Engineer: How does an antibody hold a surface where small hydrophobic side chains lie among glutamates and exposed backbone? That is the problem posed by this site on an RNA-binding S4 domain-containing protein from Alphaproteobacteria.

The target sequence is: MTDTPTLRLDVWLWRTRFFKTRALSGTYIRKRGVRLTRNGQTRRVNKPGTAICVGDVVTLARGAHIRTVEVLDLGTRRGPAEEAAAMYTTLETDT

The starting antibody Fv is: VH: EVQLLESGGGLVQPGGSLRLSCAASGFKVSKAEMSWVRQAPGKGLEWVSSIREDRDYKYYADSVKGRFTISRDNSKNTLYLQMNSLRAEDTAVYYCARLFGLDLGGLRPIQVWGQGTTVTVSS VL: QAVLTQPASLSASPGASASLTCTLRSGISVGDKLVYWYQQKPGSPPQYLLRYYSDSNKQQGSGVPSRFSGSKDASANAGILLISGLQSEDEADYYCMIIHGISIVFGGGTKLTVL

This is the structural model for those sequences.
């Protein structure tokens, strides 16, 4: 049993404003999947309820671009854009 | 090799202005969150400002808000800190830093600090 | 009140262990935060040591000896930097750091003296 705080992936992608609604976030995860990297292990996940924690790396497609971000904060709400952007940092990708 | 090199420090009178530069090599500042961190003589580290990679969101410590402006020139791969209305308490070594990111090959954080540039605000 | 509080100084003997604390202000839970640690020697920029969220989510800085480790004391609401097998070169200032909202916050630093 771990005491590490977690959050559902669909909620986090909504709080961070990668998606306008939680429903769109969940649909994207189910249909397209998301790459999740933890402790050097990368997995494709397609369940919206997948638990993520601070330090995870999430990779998804947004429009024509691949976004790879590190989770810095799980947040408490879907706040203004500046607050949302502070919940993650963008990582360089191998493109 | 990844490096940050600050310049533009010096002696300035209270109320004056100064622009610090930070030339980056080995990575693109357009793809990294970049930060300024300062350290007054004999004191601890104090975060000053950050600029986000994805939309140029700019964040400032309360102590400098309204007086300092962070910016970058992606074509020159250079980060800037414009400091206006300088006060004696702004006297410090100013470090340019990349505090976040991962070495994708090694999955380790890539943190890069410059050597710092000294700003002295004195009558 | 300060967001992060560190003791100003700590002394320990060569070969012993030092436990450096970084206490978060009431209202901010250490369990929610990545805690970053830095070492700074006189005349040099800070050097990243490690970050700690949990035992399953932690990272050591490049070249940082394994005798440096992180942990948390939830009852004290504190991050912990443990330095075991102290050596004279470990004498330095040590800073913790967290992200809080849009801000990056450093602790006041602890001067570690190895006697």
């Amino acid at each position: 049993m771990t005491d590490t705080p977690t959050l559902r992936l669909d909620v986090w992608l909504w709080r961070t404003r990668f998606f306008k609604t939680r429903a769109l976030s969940g649909t994207y995860i189910r249909k397209r999947g998301v790459r999740l990297t933890r402790n050097g292990q990368t997995r494709r996940v397609n369940k919206p309820g997948t638990a993520i924690c601070v330090g995870d790396v999430v990779t998804l497609a947004r429009g024509a671009h691949i976004r790879t971000v590190e989770v810095l904060d799980l947040g408490t709400r879907r706040g203004p854009a500046e607050e949302a952007a502070a919940m993650y940092t963008t990582l360089e990708t191998d493109t | 090799e990844v490096q940050l090199l600050e310049s533009g420090g010096g002696l300035v009178q209270p109320g004056g202005s100064l622009r610090l530069s930070c030339a980056a090599s080995g990575f693109k500042v357009s793809k990294a969150e970049m930060s300024w961190v300062r350290q007054a003589p004999g004191k601890g580290l104090e975060w000053v400002s950050s600029i986000r990679e994805d939309r140029d969101y700019k964040y400032y410590a309360d102590s400098v808000k309204g007086r300092f402006t962070i910016s970058r020139d992606n074509s020159k791969n250079t980060l800037y800190l414009q400091m206006n209305s300088l006060r004696a308490e702004d006297t410090a070594v100013y470090y340019c830093a990349r505090l976040f990111g991962l070495d994708l090959g090694g999955l380790r954080p890539i943190q890069v600090w410059g050597q710092g540039t000294t700003v002295t605000v004195s009558s | 009140q300060a967001v992060l509080t560190q003791p100003a100084s700590l002394s320990a003997s060569p070969g012993a262990s030092a436990s450096l604390t970084c206490t978060l202000r009431s209202g901010i839970s250490v369990g929610d935060k990545l805690v970053y640690w830095y070492q700074q020697k006189p005349g040099s920029p800070p050097q990243y040591l490690l970050r700690y969220y949990s035992d399953s989510n932690k990272q050591q800085g490049s070249g940082v000896p394994s005798r440096f480790s992180g942990s948390k004391d939830a009852s004290a609401n504190a991050g912990i930097l443990l330095i075991s097998g102290l050596q004279s070169e470990d004498e330095a200032d040590y800073y913790c750091m967290i992200i809080h909202g849009i801000s990056i916050v450093f602790g006041g630093g602890t001067k570690l003296t190895v006697l």

Analyst: Every binding effect I describe is a prediction from computed structures, with nothing measured. H: and L: mark the binder's heavy and light chains, and target residues have no prefix. Numbering runs sequentially along each chain. Each round is compared with the template, the best design up to that point.

Engineer: Does the binder bind the target better with L:Y53D?

Analyst: No, it is predicted to bind far worse. In CDR-L2, L:Tyr53 rests against the target's Thr4, Pro5 and Val54. With aspartate, no reliable bound arrangement emerges. A small charged group probably cannot replace a broad ring on this largely nonpolar patch, so tyrosine stays.

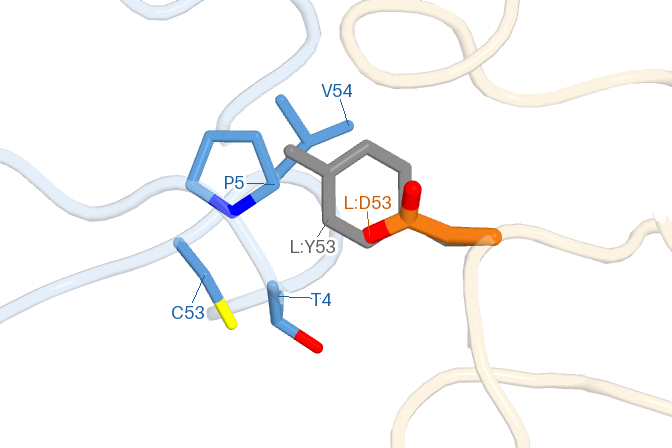
L:Y53D is laid onto the template's pose near Thr4, Pro5 and Val54, with the old side chain gray, the new one orange and target residues blue. Throughout, dashed lines are the polar contacts of just the one model drawn; a bond that most other predictions lack is treated as absent in the text.

Engineer: Tell me plainly whether H:L104Y helps or harms binding.

Analyst: Neither, really, in the prediction. H:Leu104 in CDR-H3 lies against Asp94, whereas tyrosine meets Thr68 and Thr93. The larger side chain seems to trade one contact for others of similar worth, and the template keeps leucine.

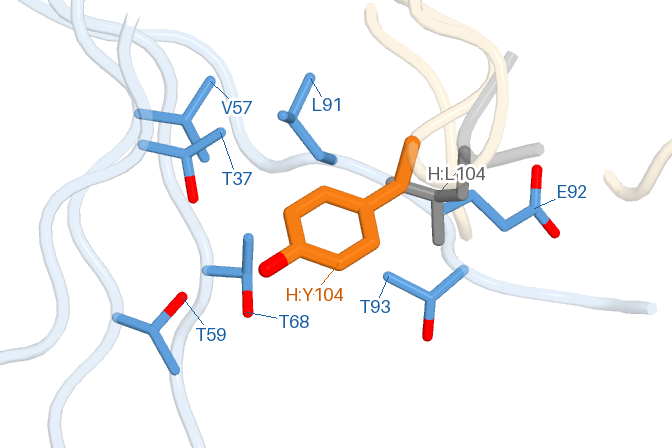
H:L104Y is shown with target residues including Thr68, Leu91 and Thr93.

Engineer: Before I put H:R52F on the order sheet, does it hurt binding?

Analyst: Yes, predicted binding suffers. H:Arg52 in CDR-H2 hydrogen bonds to the backbone of Ala85 and Tyr88, where a target helix gives way to a strand. Phenylalanine has no donor for backbone carbonyls, which may explain why this variant cannot be placed with confidence. Arginine stays.

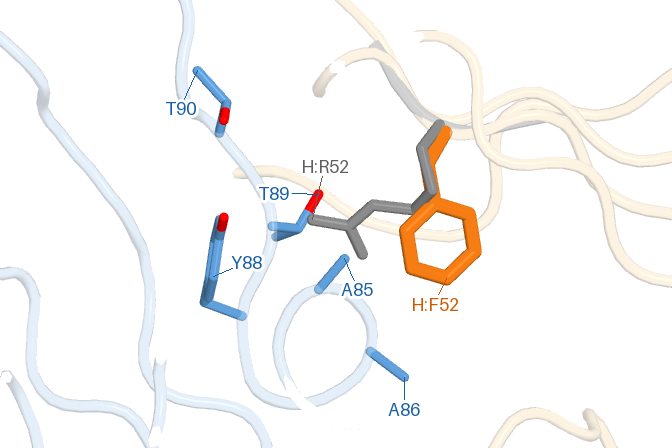
H:R52F is shown near the target's Ala85, Tyr88 and Thr89.

Engineer: Does H:L107T compromise recognition of the target?

Analyst: No, modelled recognition is essentially unaffected. H:Leu107 in CDR-H3 leans on Gly40 in a target loop, and the shorter threonine only grazes it. That contact appears to contribute little. The template is unchanged.

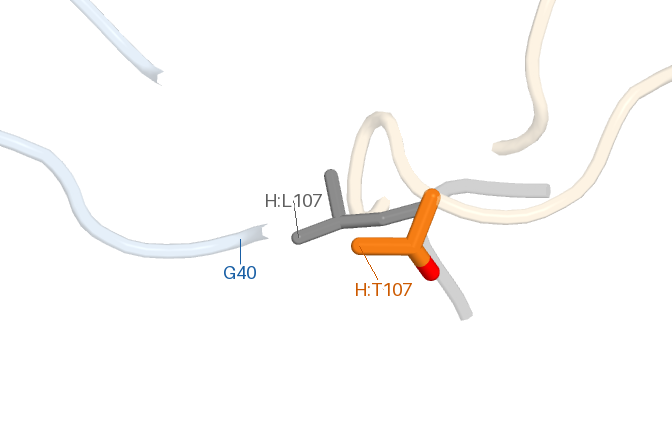
H:L107T is shown beside the target's Gly40.

Engineer: Is L:L34M bad news for binding?

Analyst: No, the prediction is good news. Leucine and methionine both contact Val54 from this CDR-L1 position, and the gains appear elsewhere. L:Tyr53 adds a hydrogen bond to the Pro5 backbone and a contact with Cys53, while L:Ile102 reaches Ala86. Flexible, unbranched methionine may let the light chain settle more closely. L:L34M joins the template.

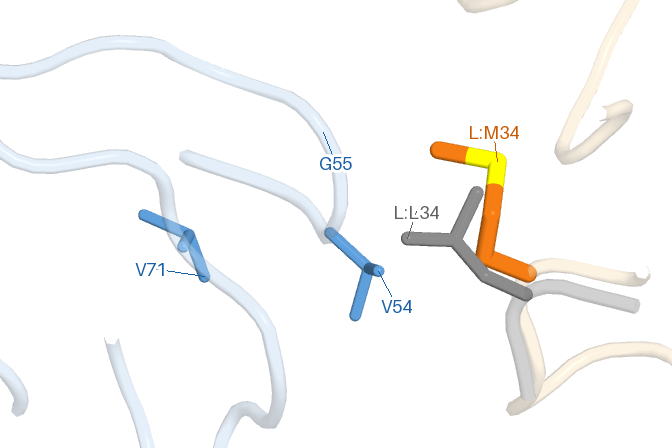
L:L34M is shown with the target's Val54, Gly55 and Val71.

Engineer: Should I prioritize L:S56Y when choosing which binders to make?

Analyst: There is no particular reason to, as expected binding is about the same. L:Ser56 in CDR-L2 hydrogen bonds to Asn39 through its own backbone, and tyrosine does likewise. That presumably makes the side chain a minor matter, and serine remains.

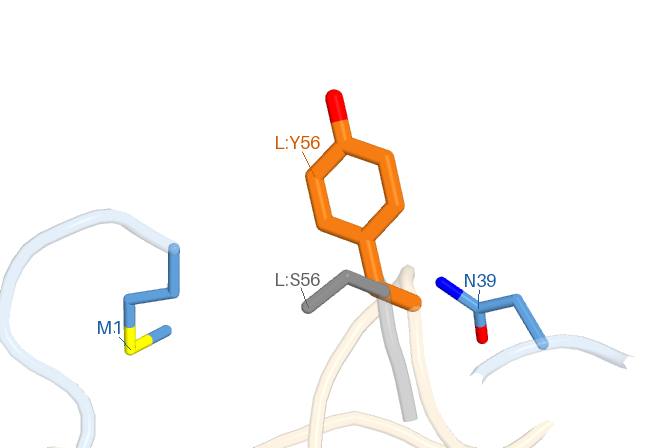
L:S56Y is shown with the target's Met1 and Asn39.

Engineer: Is binding better with H:K31S?

Analyst: No, it is predicted to be about the same. Serine keeps the contact that H:Lys31 in CDR-H1 makes with Glu92. Elsewhere, L:Ser54 gains a contact with Thr4 and L:Ile102 loses Ala86. The positive charge seems dispensable despite the nearby glutamate, but the mutation is not carried forward.

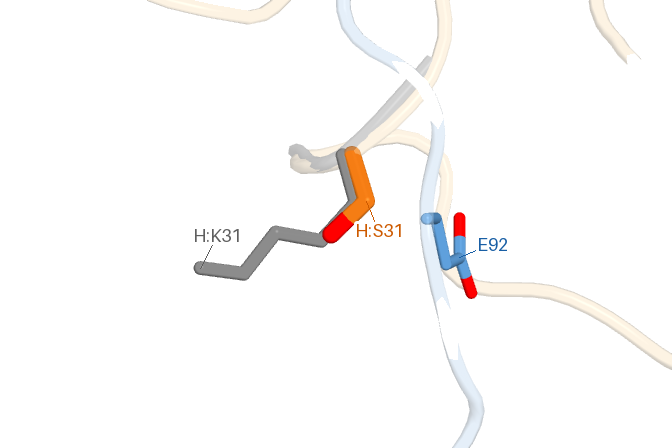
H:K31S is shown beside the target's Glu92.

Engineer: With L:Met34 in place, does H:R52F help or harm?

Analyst: It harms predicted binding again. Here H:Arg52 touches Thr89 as well as bonding to the Ala85 and Tyr88 backbone, and phenylalanine again leaves the complex uncertain. The light-chain mutation apparently cannot make up for the missing donor, so the template stands.

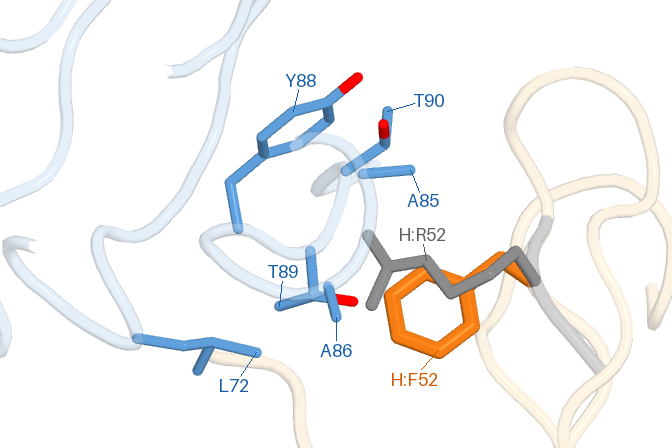
H:R52F is shown with target residues including Leu72, Ala85, Tyr88 and Thr89.

Engineer: Before I order H:F100D, does it hurt binding?

Analyst: Yes, computed binding suffers badly. H:Phe100 in CDR-H3 presses against Thr89 on a target strand, and the aspartate variant has no dependable placement. Losing the ring probably removes important packing, and a carboxylate near Leu72 and Glu70 could bring both a desolvation cost and repulsion. Phenylalanine is retained.

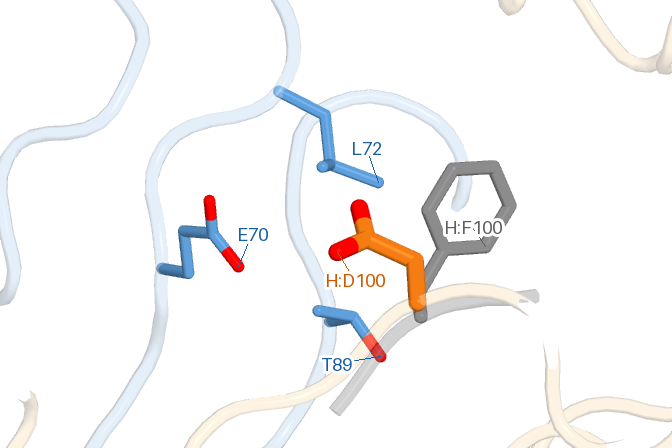
H:F100D is shown with the target's Glu70, Leu72 and Thr89.

Engineer: Does H:R52K compromise recognition?

Analyst: No, predicted recognition improves greatly. Lysine keeps the hydrogen bonds to the Ala85 and Tyr88 backbone, while its packing shifts from Thr89 to Ala85. Its compact ammonium group may fit the carbonyls at the helix end better than arginine's wide, flat guanidinium, though such similar contacts do not fully explain so large a gain. H:R52K enters the template alongside L:L34M.

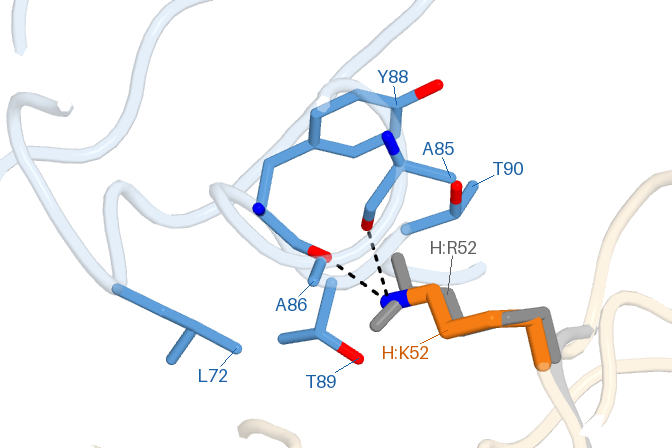
H:R52K is shown near the target's Ala85, Ala86, Tyr88 and Thr89.

Engineer: Would H:K31R be bad news for the binder?

Analyst: It is neither good nor bad for modelled binding. H:Lys31 lies against Glu92, while arginine merely brushes Thr90 and Asp94. This again suggests a tolerant position, and lysine stays.

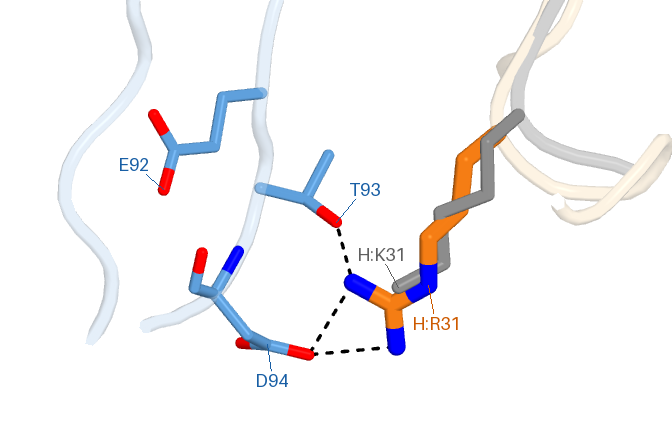
H:K31R is shown with the target's Glu92, Thr93 and Asp94.

Engineer: Should L:N57S be a priority?

Analyst: Yes, prioritize it, because predicted binding rises. L:Asn57 in CDR-L2 hydrogen bonds to the Val54 backbone and touches Gly55. Serine keeps the bond without the Gly55 contact, and H:Tyr59 gains a contact with Ala86. The shorter side chain may make the same bond with less crowding. The template takes L:N57S.

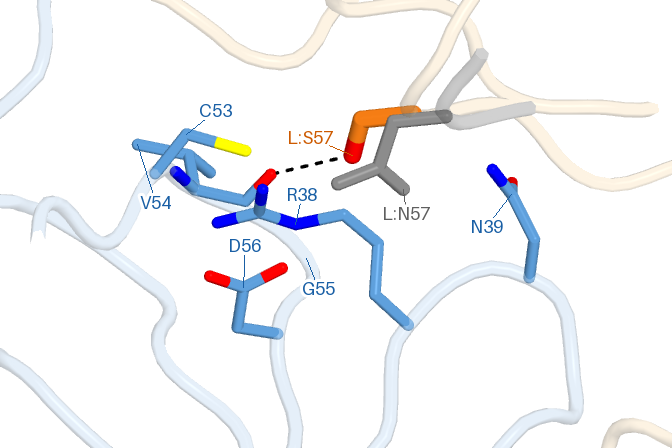
L:N57S is shown with target residues including Asn39, Val54 and Gly55.

Engineer: Does the binder do better with H:D54N?

Analyst: No, its computed binding is about the same. H:Asp54 in CDR-H2 forms a salt bridge with Arg67 and a hydrogen bond to Tyr88, whereas asparagine makes no lasting contact. The contacts alone do not explain the tie. Perhaps the cost of stripping water from those groups offsets their attraction. Aspartate stays.

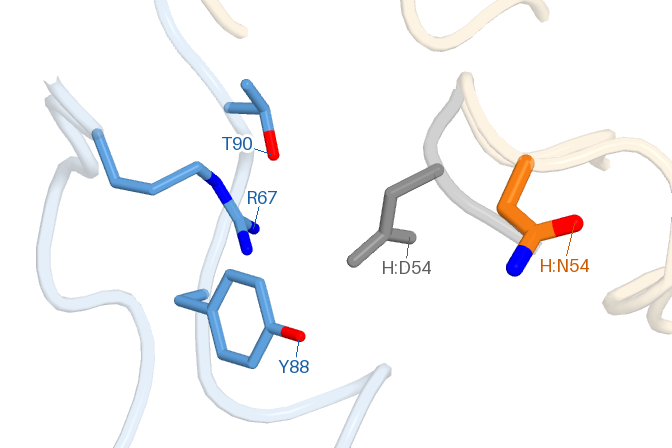
H:D54N is shown with the target's Arg67, Tyr88 and Thr90.

Engineer: Plainly, does H:K31S help or harm on the current template?

Analyst: Neither, according to the prediction. Serine again preserves lysine's contact with Glu92, so the intervening mutations do not seem to make the charge any more important. The template keeps lysine.

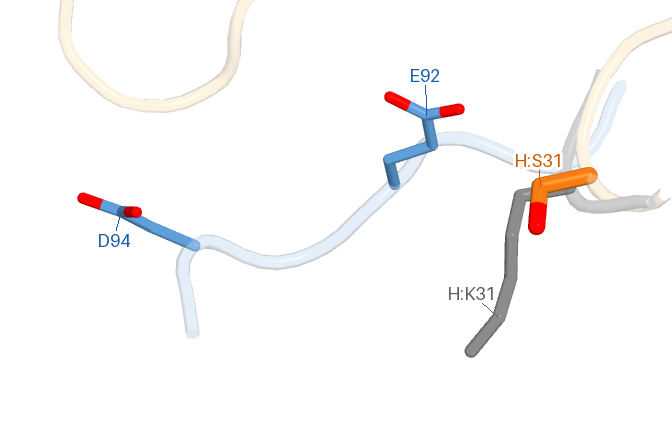
H:K31S is shown with the target's Glu92 and Asp94.

Engineer: Before H:K52I goes on the order sheet, does it hurt binding?

Analyst: Yes, binding is expected to suffer. Isoleucine still sits against Ala85 but loses the hydrogen bonds to the Ala85 and Tyr88 backbone, and H:Tyr59 loses Ala86. Together with the phenylalanine results, this suggests that hydrophobic contact cannot substitute for a charged donor here. Lysine remains.

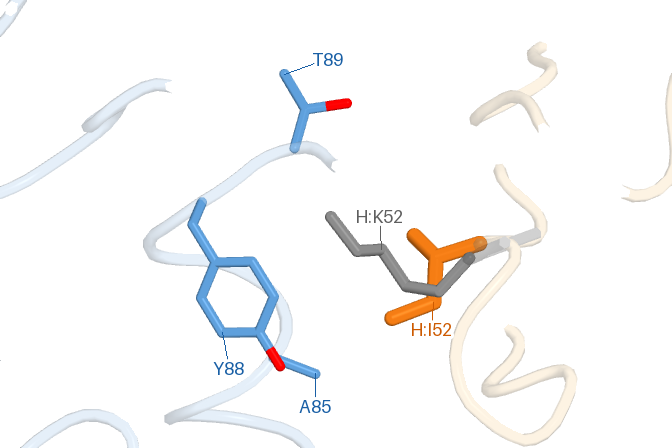
H:K52I is shown with the target's Ala85, Tyr88 and Thr89.

Engineer: Does L:R51K compromise recognition of the target?

Analyst: No, predicted recognition is essentially unaffected. The framework residue L:Arg51 forms a salt bridge with Glu70, and lysine preserves it. Either cation seems adequate for this carboxylate, although the same swap matters greatly at H:52. Arginine stays.

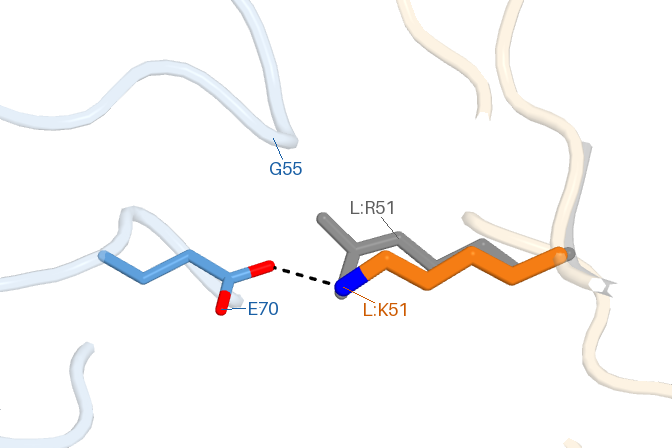
L:R51K is shown with the target's Gly55 and Glu70.

Engineer: Which design ranks best overall?

Analyst: It is the one carrying L:L34M + H:R52K + L:N57S. It is predicted to bind far better than the start, and its interface is modelled with confidence.

Its sequence is: VH: EVQLLESGGGLVQPGGSLRLSCAASGFKVSKAEMSWVRQAPGKGLEWVSSIKEDRDYKYYADSVKGRFTISRDNSKNTLYLQMNSLRAEDTAVYYCARLFGLDLGGLRPIQVWGQGTTVTVSS VL: QAVLTQPASLSASPGASASLTCTLRSGISVGDKMVYWYQQKPGSPPQYLLRYYSDSSKQQGSGVPSRFSGSKDASANAGILLISGLQSEDEADYYCMIIHGISIVFGGGTKLTVL

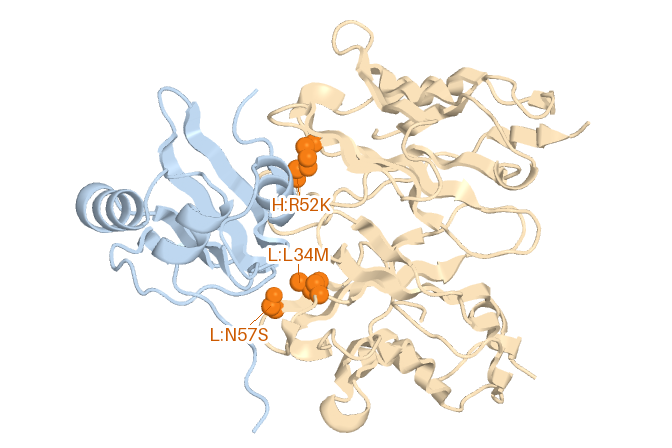
The whole final complex is shown with the target pale blue, the binder pale orange and the side chains that differ from the start as orange spheres.

Engineer: What does this target want from a binder?

Analyst: The predictions favor a charged hydrogen-bond donor at H:52, facing the backbone of Ala85 and Tyr88. Lysine ranks well above arginine there, and the nonpolar phenylalanine and isoleucine are best avoided. They also favor keeping H:Phe100 against Leu72 and Thr89, and L:Tyr53 against Thr4, Pro5, Cys53 and Val54. Aspartate is very costly at both, though as the only replacement tried it does not show that a ring is strictly required.

Around Val54, the preference is for flexible methionine at L:34 and small, polar serine at L:57. Each favored mutation keeps an existing interaction while changing the shape of the side chain that makes it. Opposite Glu70, either arginine or lysine serves at L:51. The mutations tried at H:31, H:54, H:104, H:107 and L:56 leave predicted binding about the same, so a visible contact, even a salt bridge, need not be one that carries the interface.